# A minibinder for a YkgJ family cysteine cluster protein

An isoleucine on a strand of the target offers a partner two kinds of contact: a backbone that can form hydrogen bonds and a branched side chain to pack against. It sits beside a helix in a YkgJ family cysteine cluster protein from Planctomycetota, paired here with a 63-residue minibinder. All structures and binding outcomes below come from a predictive model, and none has been measured.

Target sequence: MTPKPWYDNGLRFSCTRCGNCCRTHGDHAYIYLAEGDVEAIASHLGLSRARFLTEHCDIEEGWIVLRGTKPDCPFLAAEGGCSIYAVRPRQCASWPFWEENLERARWEGPVSEICPGIGRGPLTSAAEAERIARETEEWYGEESSLRRERRRERRRERED

Starting binder sequence: GIIYLQPGLRPSKRALERVEAILEKNGPRVAAVLLRISDDTLLVMIINEKGRVIDAHELPLNQ

Backbone model:
Amino acid sequence: MTPKPWYDNGLRFSCTRCGNCCRTHGDHAYIYLAEGDVEAIASHLGLSRARFLTEHCDIEEGWIVLRGTKPDCPFLAAEGGCSIYAVRPRQCASWPFWEENLERARWEGPVSEICPGIGRGPLTSAAEAERIARETEEWYGEESSLRRERRRERRRERED
Amino acid sequence: GIIYLQPGLRPSKRALERVEAILEKNGPRVAAVLLRISDDTLLVMIINEKGRVIDAHELPLNQ
């Protein structure tokens, strides 16, 4: 029998549209885009995927990331919240239910400090929180595999 | 030249020839190429030394 997690009775969360997740937190400022994110956001903006990529994206260590400067995501609205909320990248839409955030210390500390909706609103079951975290980790694992392939290709080119 | 490939991606010879043509058009500005599969298309992204996507194309996989 697997030990019960500290959140076995569920976790409360409701997005307050504050926009804090659209700002830089710590050393990482990139918003990573999954394949479906590129298509969904491009369509929402009325752009082809190719134009969205050239107008709004950079590549960071093999990841497609939103092109941004300084601390704020370009889609942070002046009135707060995300101007493309309906098509938020997987990274943003899965917040706060990331695997590392399900540790008690992180949920009750830095996650709560970023997100005022922690502890408020509807109850997300432990099973649902774990499902979201697992799906996010699976996506990250696919991207990590691409980075490993990229490193092997780069090393081979240097040897030639 | 860094080429980023989705794991298991095996573009056809025709697709690779079209990628080569795209590389030639962009010339010395190319620092890397990222290739991804999306539905029935090969998404080709041309990246400069600053990591900026400077050109992109959607190519059919079944040609």

That isoleucine is the target's Ile59, which forms a nonpolar patch with Leu53 and Ile64. The starting binder covers the patch with Leu34, Leu43, Met45, Ile47, Val53 and Ala56, while its Glu58 makes a salt bridge with target Arg49. Each step mutates the running best, initially this starting design, and is compared with it.

## Step 1: Tyr4 to Arg, Arg36 to Ala, Glu58 to Asn

Mutating Tyr4 to Arg, Arg36 to Ala and Glu58 to Asn is expected to reduce affinity greatly. Beforehand, binder Tyr4 rests on target Gly62, Arg36 grazes target Ile64, and Glu58 both lies against target Arg49 and pairs with its charge. The variant cannot be placed reliably on the target. Loss of the salt bridge is a plausible cause, though any of the mutations could be responsible. The starting design stays.

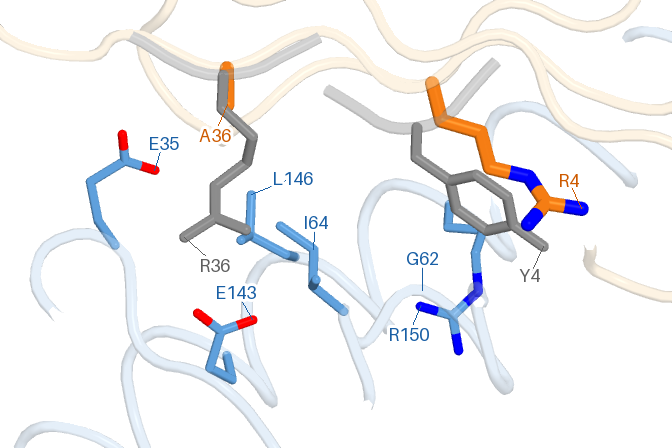
Tyr4 to Arg and Arg36 to Ala, laid onto the earlier pose, with old side chains in gray, new ones in orange and target residues, including Glu35, Gly62, Ile64 and Arg150, in blue. Each close-up shows one of several predicted models, with close polar atoms joined by dashes; a bond that most other predictions lack is treated as absent in the text.

## Step 2: Ile37 to Leu

Ile37 to Leu is predicted to boost binding, and the variant becomes the running best. In this position on the binder's second strand, either residue only brushes target Glu35. Leucine branches farther from the backbone and may fit more easily, but the contacts do not explain the gain.

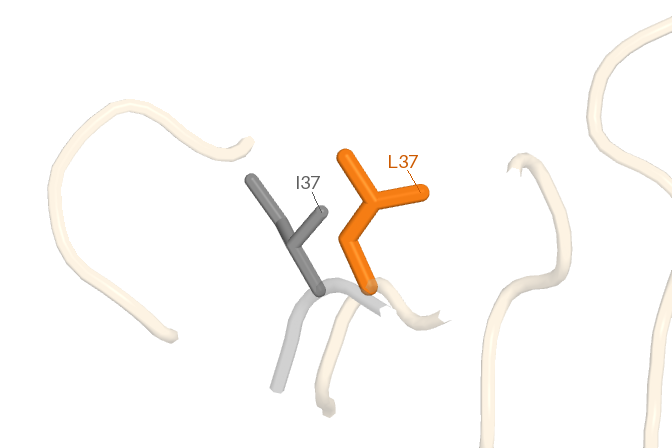
Ile37 to Leu, with no target residue near enough to be drawn.

## Step 3: Gly51 to Asp

With Gly51 to Asp, the design is predicted to bind better, and the mutation is carried forward. This binder loop residue keeps its backbone hydrogen bond to target Ile59 but now brings a negative charge near target Glu60, which would normally be unfavorable.

The pose also shifts. Binder Leu37 comes to lie on target Arg49 and Met45 reaches target Ile59, while binder Ser38 loses its hydrogen bond to that arginine and Glu58 stops packing against it. The benefit may come from this rearrangement more than from the carboxylate itself.

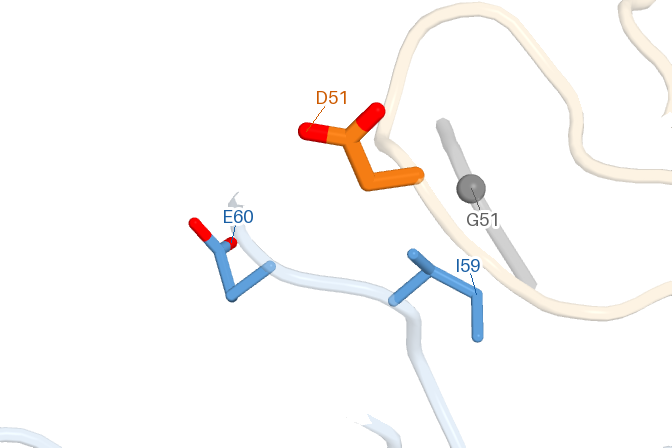
Gly51 to Asp beside target Ile59 and Glu60.

## Step 4: Met45 to Gly

Met45 to Gly makes the design far less likely to bind, by the model. From the binder's third strand, methionine spans target Leu53, Ile59 and Ile64, whereas glycine makes no lasting contact. The pose moves, and binder Val53 loses its packing and backbone hydrogen bond with target Cys57, although Glu58 settles back against target Arg49. Removing the side chain probably leaves the nonpolar patch poorly covered and may loosen the strand. Met45 is retained.

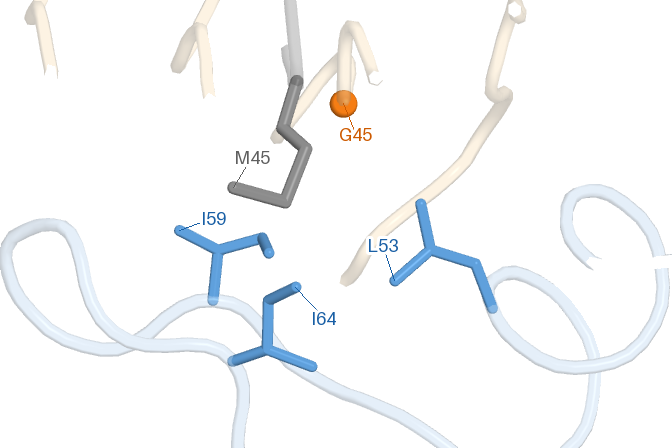
Met45 to Gly opposite target Leu53, Ile59 and Ile64.

## Step 5: Ile2 to Pro, Gln6 to Glu, Asp51 to Gly

Together, Ile2 to Pro, Gln6 to Glu and Asp51 to Gly are expected to enhance affinity, and all enter the running best. In a shifted pose, binder position 2 trades a glancing contact with target Arg150 for similar ones with Arg154 and Arg158. Position 6 moves from the fringe of target Leu146 and Arg147 to that of Arg150. Gly51 keeps the backbone bond to target Ile59 and sheds the charge near Glu60.

A glutamate may suit the target's arginine-rich helix, and relief of repulsion may help. However, Asp51 alone is favorable in step 3, and no single mutation can be credited here.

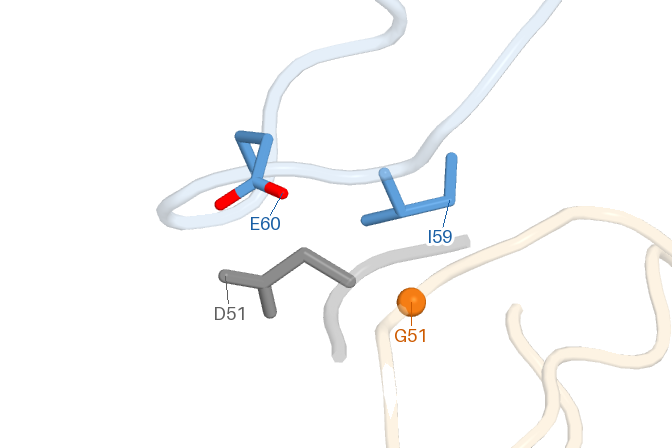
Asp51 to Gly beside target Ile59 and Glu60.

## Step 6: Met45 to Gln

Met45 to Gln is predicted to diminish binding sharply and is not kept. Where methionine lies across target Leu53, Ile59 and Ile64, the glutamine variant finds no dependable pose. The side chains are similar in length, which suggests that the trouble is polarity: an amide is costly to bury among hydrocarbon groups.

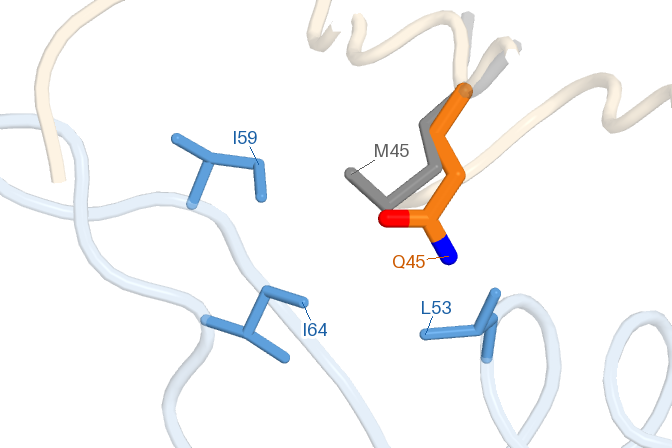
Met45 to Gln, laid onto the earlier pose, with target Leu53, Ile59 and Ile64.

## Step 7: Val33 to Asp

Val33 to Asp leaves predicted binding about the same, so the running best stands. On the binder's second strand, valine skims target Arg150, and aspartate adds only faint contacts with target Ile59 and Gly62. The position seems peripheral enough to accept this charge.

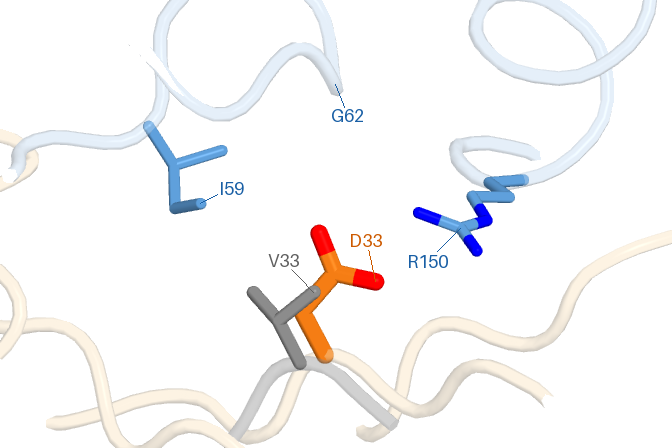
Val33 to Asp with target Ile59, Gly62 and Arg150.

## Step 8: Leu37 to Phe

After Leu37 to Phe, the design is predicted to bind worse. The ring keeps leucine's contact with target Arg49 and also reaches Val38, but binder Leu43 loses its own packing against that arginine. The extra bulk may disturb a neighbor's fit by more than the new contact repays. Leu37 stays.

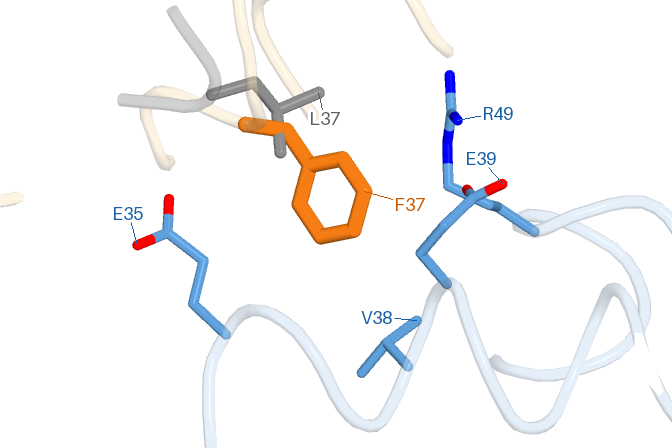
Leu37 to Phe among target Glu35, Val38, Glu39 and Arg49.

## Step 9: Ala56 to Val

Little change in affinity is expected from Ala56 to Val, which is not adopted. Either side chain, on the binder's fourth strand, sits against target Ala50 and Leu53. Elsewhere, target Arg155 gains a hydrogen bond to the backbone of binder Gly1 and a contact with binder Glu20, without evident benefit. There appears to be room for valine but no need for it.

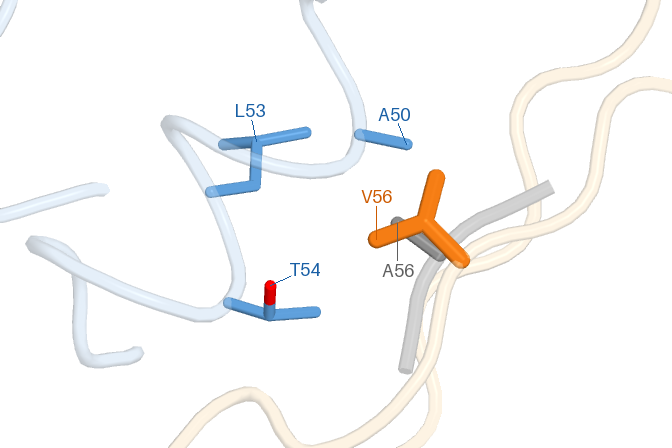
Ala56 to Val facing target Ala50, Leu53 and Thr54.

## Step 10: Leu5 to Ile, Lys25 to Glu, Met45 to Arg

The combination of Leu5 to Ile, Lys25 to Glu and Met45 to Arg is predicted to bind far worse and is set aside. No trustworthy pose emerges. In the running best, Leu5 only grazes target Arg150 and Glu153, and helical Lys25 has no stable target contact. Suspicion therefore falls on binder Arg45, which would bring a charge to the nonpolar patch, although this step does not isolate it.

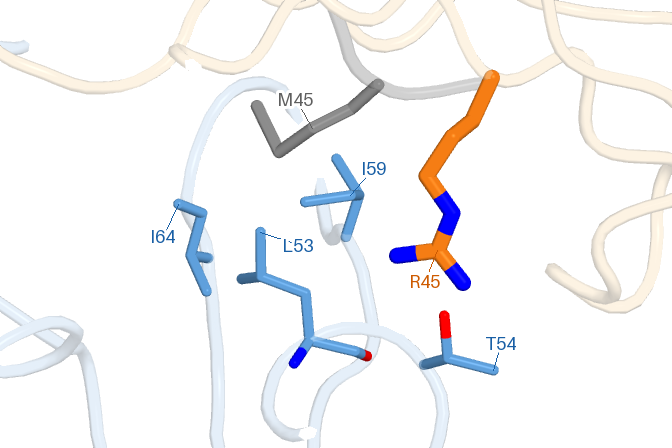
Met45 to Arg with target Leu53, Thr54, Ile59 and Ile64.

## Step 11: Leu5 to Gly, Val33 to Lys, Gly51 to Asp

Leu5 to Gly, Val33 to Lys and Gly51 to Asp are together expected to reduce affinity, so none is kept. Binder position 5 loses its light contacts with target Arg150 and Glu153. Lys33, unlike valine, lies against target Ile59 and hydrogen-bonds to the backbone of Gly62. Asp51 preserves the backbone bond to target Ile59 but again approaches Glu60. A more flexible first strand or charge repulsion could outweigh the new contacts, though step 3 shows that Asp51 is not always a liability.

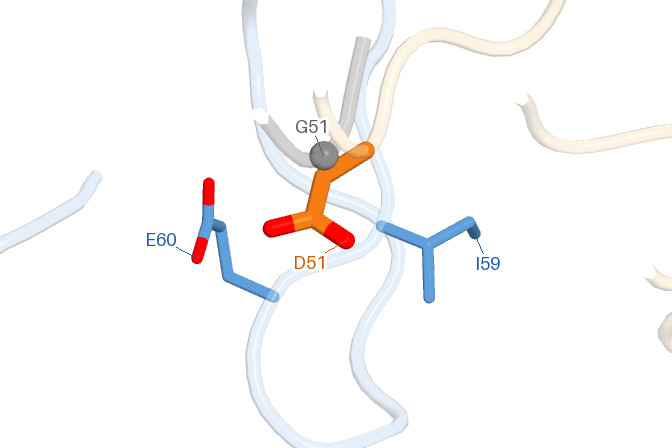
Gly51 to Asp near target Ile59 and Glu60.

## Step 12: Val53 to Asn

By the model, Val53 to Asn makes binding much less likely. This binder loop valine nestles among target Leu53, Thr54, Cys57, Asp58 and Ile59, while its backbone hydrogen-bonds to the Cys57 backbone and to Arg67. With asparagine, no convincing pose is found. A polar side chain presumably fits this niche poorly and may unsettle the backbone bonds too. Val53 remains.

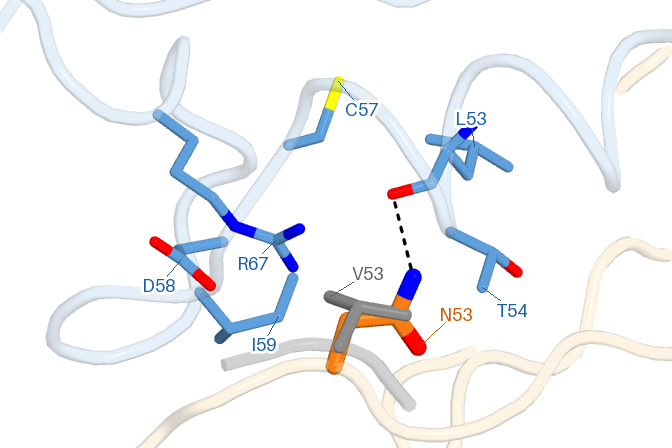
Val53 to Asn amid target Leu53, Thr54, Cys57, Asp58, Ile59 and Arg67.

## Step 13: Pro2 to Tyr

With Pro2 to Tyr, the design is predicted to bind about as well as before, and proline stays. Proline lightly touches target Arg154 and Arg158, whereas tyrosine rests on Arg155. Such a contact near the binder's terminus may be too exposed or mobile to add much.

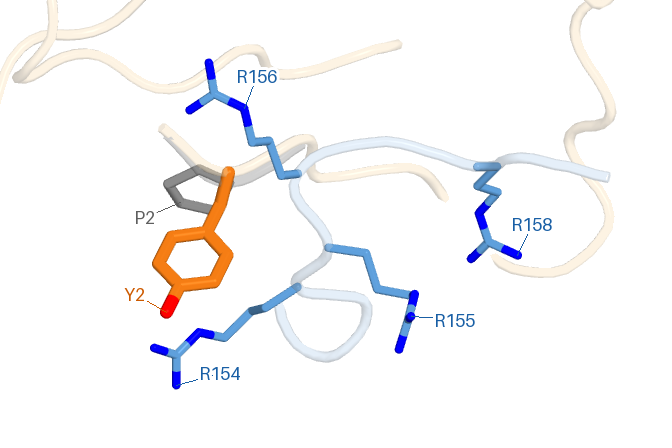
Pro2 to Tyr alongside target Arg154, Arg155, Arg156 and Arg158.

## Step 14: Met45 to Trp, Gly51 to Tyr, Ala56 to Phe

Introducing Met45 to Trp, Gly51 to Tyr and Ala56 to Phe is predicted to diminish binding severely. In the running best, which is unchanged, Met45 covers the nonpolar patch, Gly51 bonds to target Ile59, and Ala56 fits against target Ala50 and Leu53. The variant has no reliable placement. Large rings probably crowd this closely fitted surface, but their separate effects are unknown.

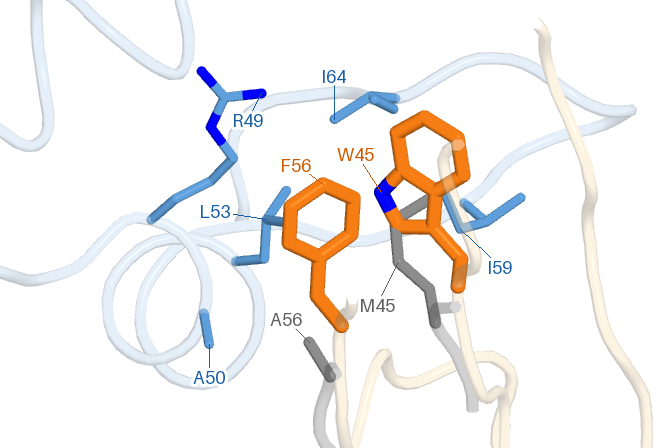
Met45 to Trp and Ala56 to Phe with target Arg49, Ala50, Leu53, Ile59 and Ile64.

## Step 15: Arg14 to Lys, Leu37 to Ile, Met45 to Ile

Arg14 to Lys, Leu37 to Ile and Met45 to Ile leave expected affinity essentially unchanged and are not carried forward. Position 14, on the binder's helix, has no steady target contact either way. Ile37 still meets target Arg49, and Ile45 covers target Leu53, Ile59 and Ile64 as methionine does. The patch thus seems to accept another nonpolar side chain of similar size.

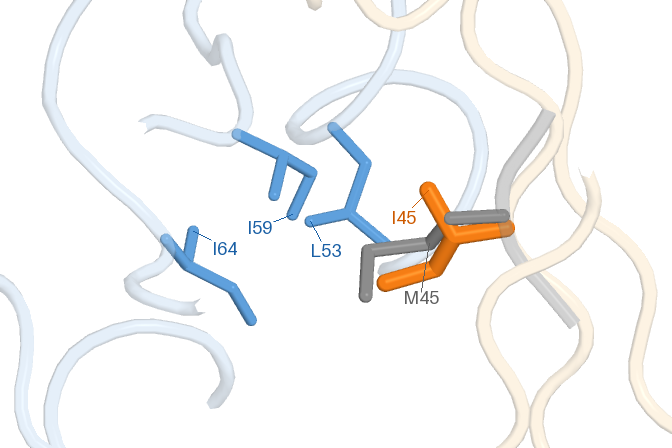
Met45 to Ile against target Leu53, Ile59 and Ile64.

## Step 16: Leu5 to Pro, Glu6 to Gln, Met45 to Ile

A variant with Leu5 to Pro, Glu6 to Gln and Met45 to Ile is about as likely to bind, by the model, and does not replace the running best. Binder positions 5 and 6 give up their marginal contacts around target Arg150, and Val53 no longer packs against target Ile59. Ile45 again spans the whole patch, which may be why these losses are tolerated.

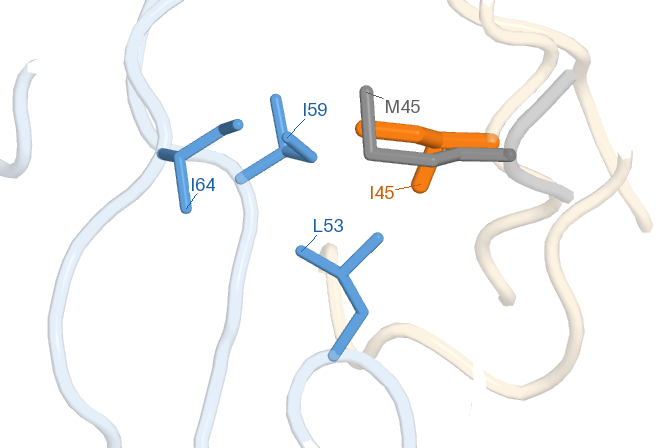
Met45 to Ile with target Leu53, Ile59 and Ile64.

## The resulting design

The best design overall is that of step 5, which is predicted to bind far better than the start. It differs by Ile2 to Pro, Gln6 to Glu and Ile37 to Leu.

Final binder sequence: GPIYLEPGLRPSKRALERVEAILEKNGPRVAAVLLRLSDDTLLVMIINEKGRVIDAHELPLNQ

Its confidently modelled interface covers the nonpolar patch and extends to the arginine-rich helix. There, binder Tyr4 lies against target Arg150 and Arg154, and Pro7 against target Leu146, Glu149 and Arg150.

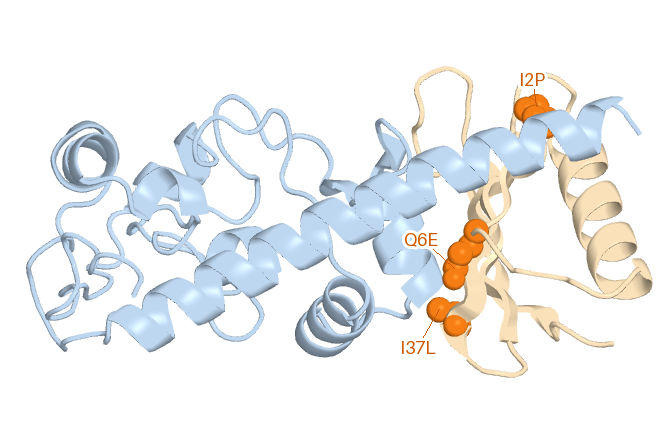
The whole final complex, with the target in pale blue, the binder in pale orange and the side chains that differ from the start as orange spheres.

## What the target wants from a binder

The predictions favor a medium-sized nonpolar side chain, methionine or isoleucine, at binder position 45, over target Leu53, Ile59 and Ile64 and flanked by binder Leu43 and Ile47. They favor valine at binder position 53, in a loop whose backbone bonds to target Cys57 and, through position 51, to Ile59. Alanine or valine suits position 56. Around target Arg49, the preferred design places leucine at 37 and a salt-bridging glutamate at 58, although that bridge is never tested alone. Positions 2 and 33 are more forgiving.

The models argue against glycine or a polar residue at binder position 45, asparagine at 53, phenylalanine at 37, and aromatic rings introduced together at 45, 51 and 56. Added contacts at the rim bring little predicted affinity, so a close nonpolar fit at the center comes first.